Researcher: The target is the acyl-coenzyme A thioesterase THEM4 from Vibrionales: MLIQRPENHLSCVICGEKKSDNELGLTFNVEKEGVVSTTFTPTNVVQGYQGVMHGGMICSLLDSAMTNCLFSLGVHAMTADLNVRFIHPVPLDQPITILGEFIQQRRGIYQLSSSLTHLGVKLATATAKFVVPKS

The starting binder is a nanobody: EVQLVESGGGVVQPGGSLRLSCAASGFDDDPLVSYWYRQAAGIERELIARISANGSTKYVDSVKGRFTISRDNSENTMYLQMNSLRAEDTGLYYCAASYSPALGRGIRRYWGQGTLVTVSS

Computed backbone of the complex, before any changes:
């Protein structure tokens, strides 16, 4: 079954439908229950310093992987905190993989992790807590 | 000890209805996702319906409009209402549910033992 995003997430700059150059249009695949991933080759659209990805875009990709992991479980939650570790610069024009993983849920707080890798080497990692908004 | 137990299977004529139940016991929390599977003779077990923590549902095309999955968390029970039954619906029906364990990490899926549904004239 495909990952279904909620209606208020269809225009996401990372995983929303690509309607212009403003969206990446990434599709996450379910690797197993509680684990999702996507692979793509970044271009200068997401550049920060010459030849490398913008640090803010790295954070957005890592958050999107965790958010899509929750979508795969039918959980529509918002990021409450995000901790990112930058290990190595992320090159442009090389394929990278973004993985999101469910860690645990306690009393309505969802904890997830994500990673960005190139050729099996982690270039950045994140952990985050997500909460379901009150109506 | 945690367990899932199905009930409600039986023999029914084509066009008839059955309601299956899946009672959960021994779990500390509500499930993240609950499922119904079926297995016909000589075929791999097939996911037919799922219901997520927020109540959203999904069905395979062959049962859409005829089967309804629902869950009552106050009773720790999940249901499958099966209407307009056909001979090809005959099989062993399993419930399953995925939980975040109280200790440890990740997701664990638990299975019932199955309940037999026979649709024959």

Where do they meet?

Modeller: The site spans the target's Phe71 to His76, where a helix runs into a loop, a strand from Phe102 to Gln105 with the residues just beyond it, and a loop carrying Glu33. Numbering is sequential along each chain and follows no antibody scheme. All structures and binding outcomes here are computational estimates, and none has been measured.

Researcher: What does aspartate in place of the binder's Asn54 do?

Modeller: Asn54, in CDR2, hydrogen-bonds to the backbone of target Gly74. The variant is predicted to bind more tightly and becomes the incumbent, the design that later swaps build on and are compared with. Aspartate makes a backbone-to-backbone hydrogen bond with Gly74, rests against it and target His76, and hydrogen-bonds to that histidine. Engaging more of this loop probably helps.

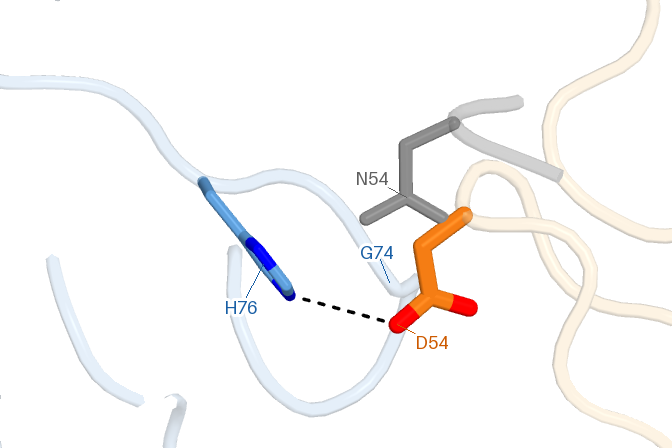
Aspartate in place of Asn54 beside target Gly74 and His76, with the old side chain gray, the new one orange and target residues blue. Only one of the repeated predictions is pictured each time, with dashes for its possible hydrogen bonds; only those that persist from model to model count as bonds in the text.

Researcher: And leucine in place of Ser100, in CDR3?

Modeller: Ser100 lies against target Phe102 and Gln105, hydrogen-bonding to the Gln105 backbone and to target Arg106. By the model, this variant is far less likely to bind, and it cannot be placed reliably. Leucine lacks the hydroxyl and may be too bulky here.

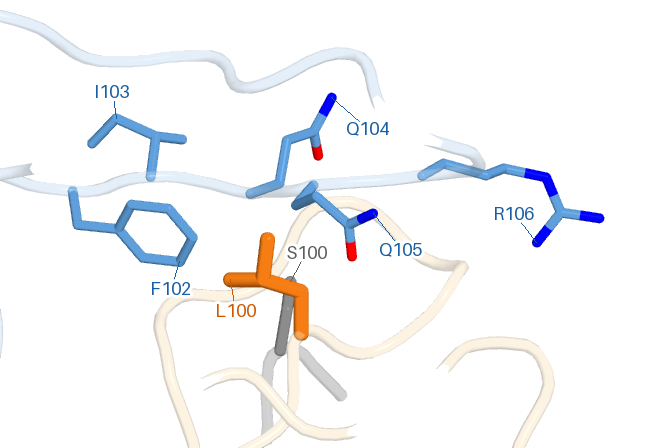
Leucine in place of Ser100, with target Phe102 through Arg106.

Researcher: What about proline in place of Ala102?

Modeller: This CDR3 alanine hydrogen-bonds through its backbone to target Arg106. Predicted binding is about the same, so alanine stays. Proline keeps that bond, binder Gly104 adds another to Arg106, and binder Asp29 reaches target Gln105 and Arg107. These extra contacts bring no evident benefit.

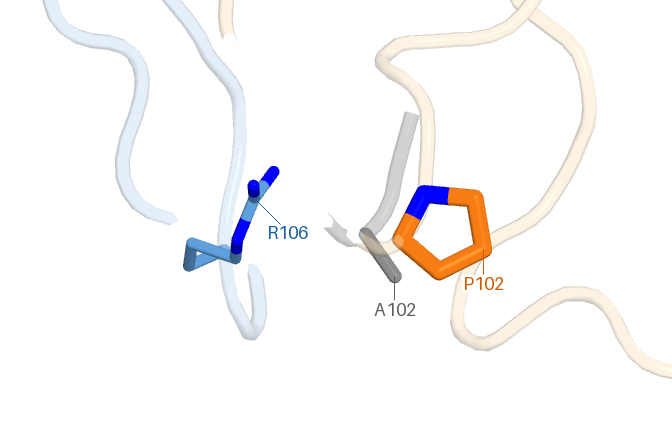
Proline in place of Ala102, with target Arg106.

Researcher: Next door, aspartate in place of Pro101?

Modeller: Pro101 also bonds to target Arg106 through its backbone. The variant is about as likely to bind, by the model, and is not kept. Aspartate only grazes target Gln104, binder Ala102 loses its bond to Arg106, and binder Arg105 leaves target Ile103. Those contacts seem dispensable.

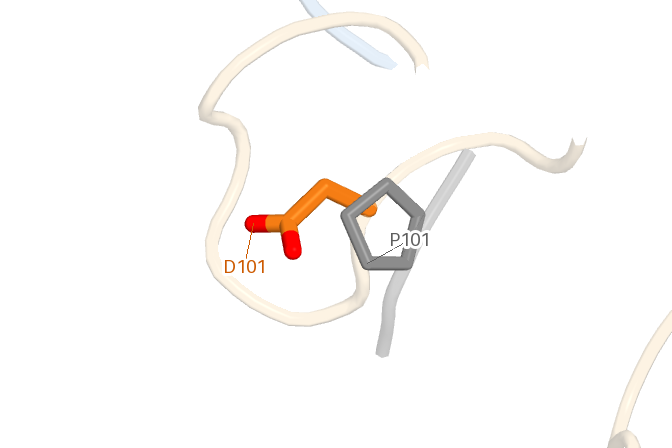
Aspartate in place of Pro101, with no target residue near enough to draw.

Researcher: In CDR1, how does methionine in place of Leu32 fare?

Modeller: Leu32 sits against target Phe102. The swap is predicted to bind more weakly. Methionine touches target Leu73 and Tyr110 as well as Phe102, but the backbone bond between binder Ala53 and target Leu73 disappears. The longer side chain may nudge CDR2 out of position.

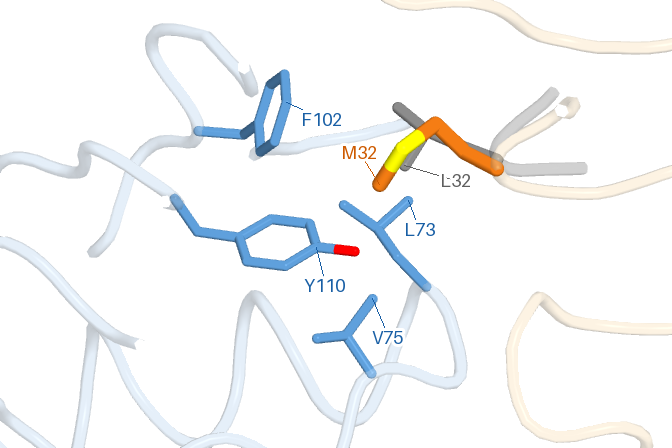
Methionine in place of Leu32, with target Leu73, Val75, Phe102 and Tyr110.

Researcher: What happens with asparagine in place of Pro101?

Modeller: The incumbent's proline has its backbone bond to target Arg106. Predicted binding hardly changes, and proline stays. Asparagine finds no lasting contact and binder Ala102 loses its bond to Arg106, again suggesting that these bonds matter little.

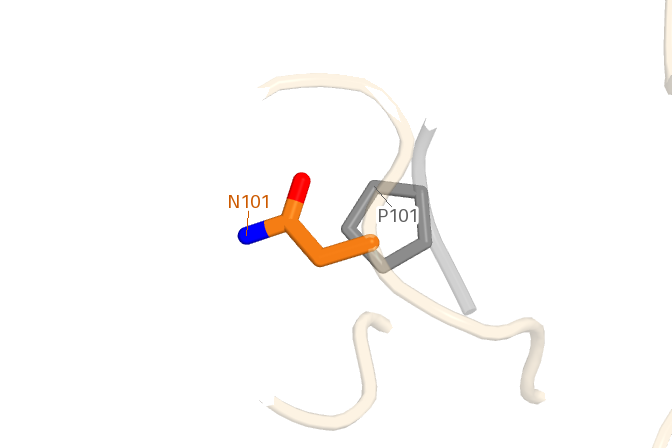
Asparagine in place of Pro101, with no target residue within drawing range.

Researcher: And glycine in place of Ser52?

Modeller: Ser52, in CDR2, lightly brushes target Leu73 and Gly74. This variant is less likely to bind, by the model. Glycine retains only a faint contact with Leu73, and binder Ala53 loses its backbone bond to that residue. Removing the side chain may leave CDR2 looser and less supported.

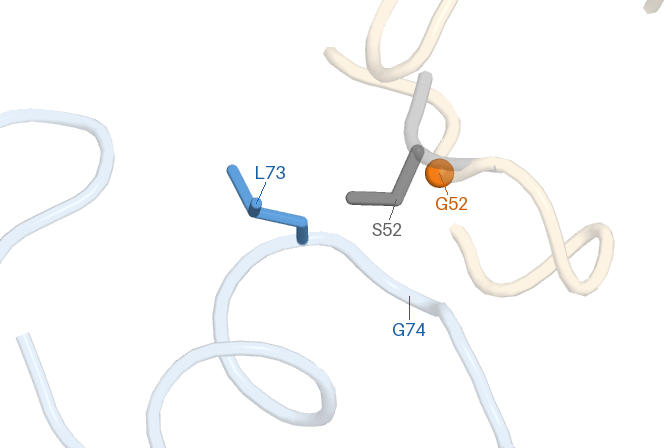
Glycine in place of Ser52, with target Leu73 and Gly74.

Researcher: What about leucine in place of Asp54?

Modeller: Asp54 touches and hydrogen-bonds to target Gly74 and His76. The variant is predicted to bind about as tightly, so aspartate remains. Leucine settles against target Val75 and Val132, and binder Ser52 gains packing and a hydrogen bond with Gly74. Meanwhile binder Ala53 loses its bond to target Leu73, and binder Ser100 its packing against target Gln105. The new contacts apparently offset the lost ones.

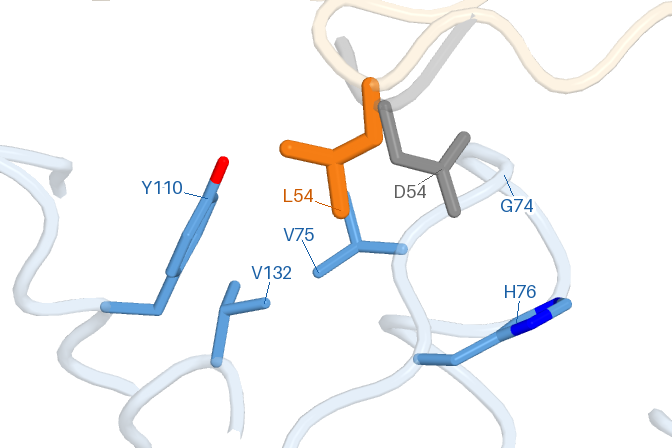
Leucine in place of Asp54, the old binder laid onto the new pose, with target Gly74, Val75, His76, Tyr110 and Val132.

Researcher: Suppose glutamine in place of Ala102 comes with asparagine in place of Ile107.

Modeller: Ala102 has its backbone bond to target Arg106, while Ile107, also in CDR3, nestles among target Glu33, Leu73 and Phe102. The pair is predicted to bind far more weakly, and no dependable arrangement emerges. A polar amide probably suits that largely hydrophobic patch poorly, though the two swaps' effects cannot be separated.

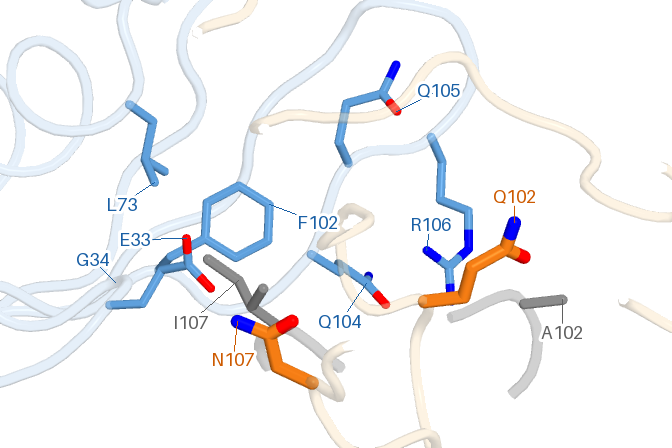
Glutamine in place of Ala102 and asparagine in place of Ile107, laid onto the earlier design's pose, with target residues including Glu33, Leu73, Phe102 and Arg106.

Researcher: How about glycine in place of Pro101?

Modeller: Proline's contact is still the backbone bond to target Arg106. With glycine, the design is less likely to bind, by the model. Glycine holds no stable contact and binder Ala102 loses its bond to Arg106, but asparagine does the same without penalty, so contacts don't explain it. Glycine may make CDR3 too flexible.

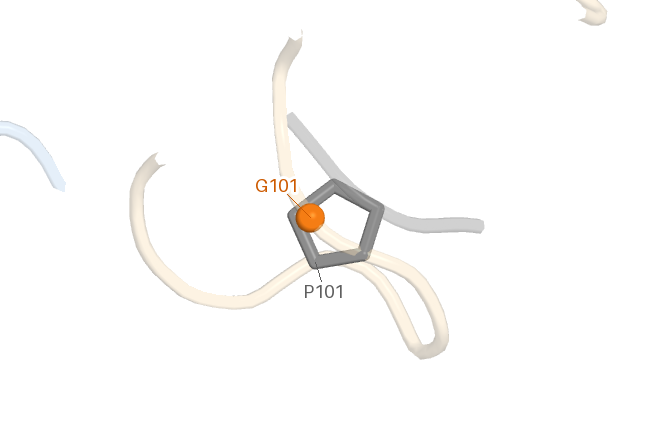
Glycine in place of Pro101, with no target residue close enough to show.

Researcher: And lysine in place of Tyr35, together with serine in place of Gly106?

Modeller: Tyr35, in CDR1, hydrogen-bonds to target Glu33, and Gly106, in CDR3, pairs backbone to backbone with target Ile103. The model makes this variant far less likely to bind and gives it no trustworthy placement. Lysine may fail to reproduce tyrosine's bond despite its favorable charge, or serine may crowd the backbone pairing. Either or both could be responsible.

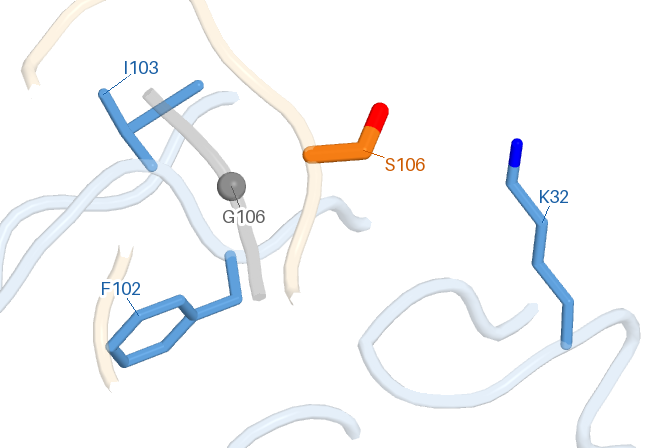
Serine in place of Gly106, with target Lys32, Phe102 and Ile103.

Researcher: What of glutamine in place of Pro101 with histidine in place of Gly104?

Modeller: Pro101 bonds to target Arg106, and Gly104, further along CDR3, skims target Gln104 and Arg106. Predicted binding is essentially level, so the incumbent stands. Both new residues graze target Gln104, histidine also brushes target Ile103, and binder Ala102 loses its bond to Arg106. Both positions appear peripheral.

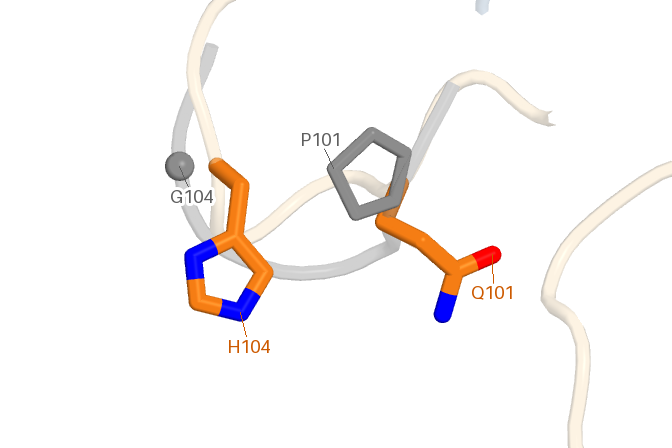
Glutamine in place of Pro101 and histidine in place of Gly104, with no target residue near enough to draw.

Researcher: Then lysine in place of Asp29 with aspartate in place of Gly106?

Modeller: Asp29, in CDR1, just reaches target Gln105 and Arg107, while Gly106 has its backbone bond to target Ile103. This variant is predicted to bind far more weakly, with no reliable structure for the complex. Disturbing the backbone pairing is a plausible cause, but so is putting a positive charge near target Arg107.

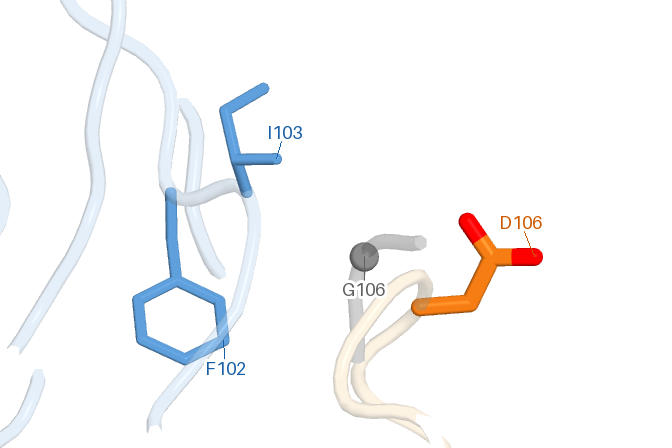
Aspartate in place of Gly106, with target Phe102 and Ile103.

Researcher: What about leucine in place of Ser52 with aspartate in place of Pro101?

Modeller: Ser52 only brushes target Leu73 and Gly74, and Pro101 bonds to target Arg106. This pair is more likely to bind, by the model, and both swaps join Asp54 in the incumbent. Leucine now packs against Leu73 and Gly74. Aspartate behaves as before, grazing target Gln104 while binder Ala102 and Arg105 lose their contacts with target Arg106 and Ile103. Since that swap alone changes little, the gain probably comes from leucine filling space that serine leaves open.

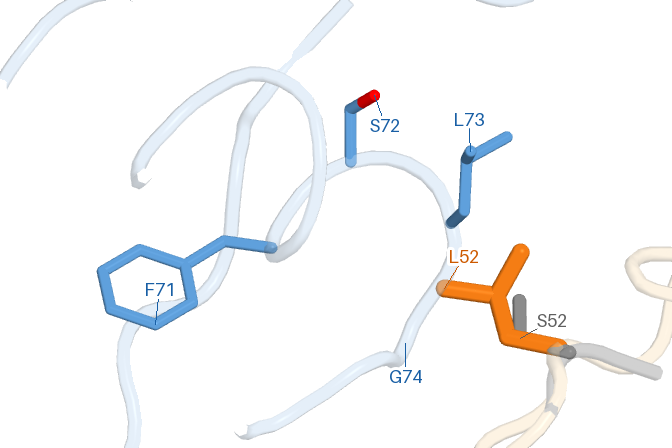
Leucine in place of Ser52, with target Phe71, Ser72, Leu73 and Gly74.

Researcher: From there, arginine in place of Leu52 and isoleucine in place of Asp54?

Modeller: Leu52 covers target Leu73 and Gly74, and Asp54 bonds to target Gly74 and His76. The variant is predicted to bind far more weakly. Arginine touches Gly74 and bonds to the backbone of target Ser72, while isoleucine meets Gly74 and His76 without hydrogen bonds. Binder Ala53 loses its hold on Leu73 and Gly74, although binder Arg105 regains target Ile103. CDR2 seems to fit less well overall, and neither swap can be singled out.

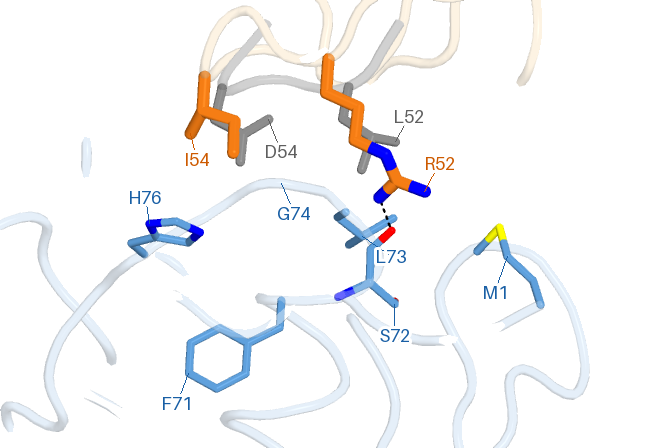
Arginine in place of Leu52 and isoleucine in place of Asp54, with target Met1, Phe71 through Gly74, and His76.

Researcher: And arginine in place of Gly106?

Modeller: Glycine supplies the backbone pairing with target Ile103. By the model, the variant is less likely to bind. Arginine keeps the pairing and adds a salt bridge to target Glu101, so the contacts don't account for the result. Perhaps the loop needs a backbone shape that glycine adopts more easily.

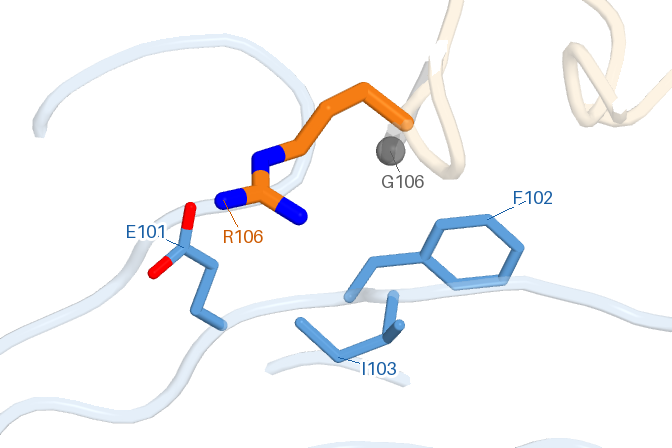
Arginine in place of Gly106, with target Glu101, Phe102 and Ile103.

Researcher: What does leucine in place of Ile107 do?

Modeller: Ile107 lies among target Glu33, Leu73 and Phe102. The variant is predicted to bind more tightly and becomes the incumbent. Leucine touches the same residues, and binder Leu32 now reaches target Leu73 too. Moving the side chain's branch point probably lets these hydrophobic groups fit together better.

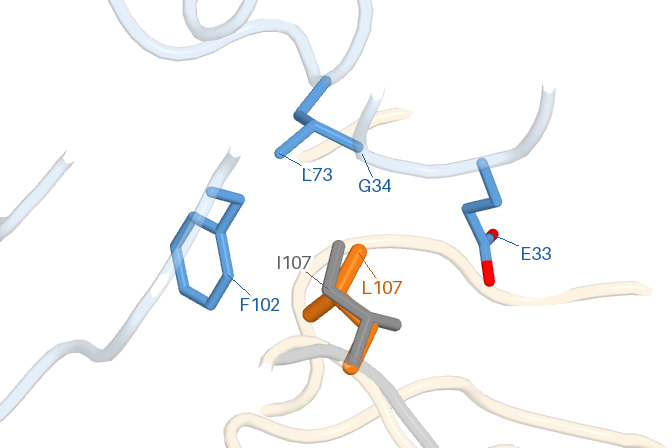
Leucine in place of Ile107, with target Glu33, Gly34, Leu73 and Phe102.

Researcher: Which design comes out best overall?

Modeller: The one carrying Leu52, Asp54, Asp101 and Leu107, which is predicted to bind far more tightly than the start and has a confidently modelled interface: EVQLVESGGGVVQPGGSLRLSCAASGFDDDPLVSYWYRQAAGIERELIARILADGSTKYVDSVKGRFTISRDNSENTMYLQMNSLRAEDTGLYYCAASYSDALGRGLRRYWGQGTLVTVSS

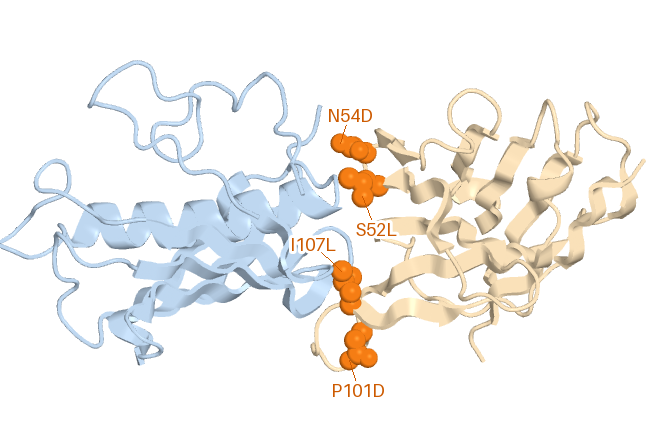
The whole final complex, with the target pale blue, the binder pale orange and side chains that differ from the start as orange spheres.

Researcher: So what does this target want from a binder?

Modeller: The predictions favor well-fitted hydrophobic side chains around target Leu73 and Phe102, with leucine at binder positions 32, 52 and 107. Around that core, they favor serine at 100 and glycine at 106, both bonding to the backbone of the target strand. At binder position 54, aspartate engages target Gly74 and His76, though leucine does about as well alongside Ser52. Binder Tyr35, Ser98 and Arg109 give target Glu33 polar partners, but no variant isolates their contributions.

The predictions argue against methionine at binder position 32, glycine at 52 or the otherwise tolerant 101, leucine at 100 and arginine at 106. Paired swaps also cast doubt on other side chains at 106, a polar residue at 107, and arginine at 52 combined with isoleucine at 54. Throughout, shape and fit appear to matter more than added contacts.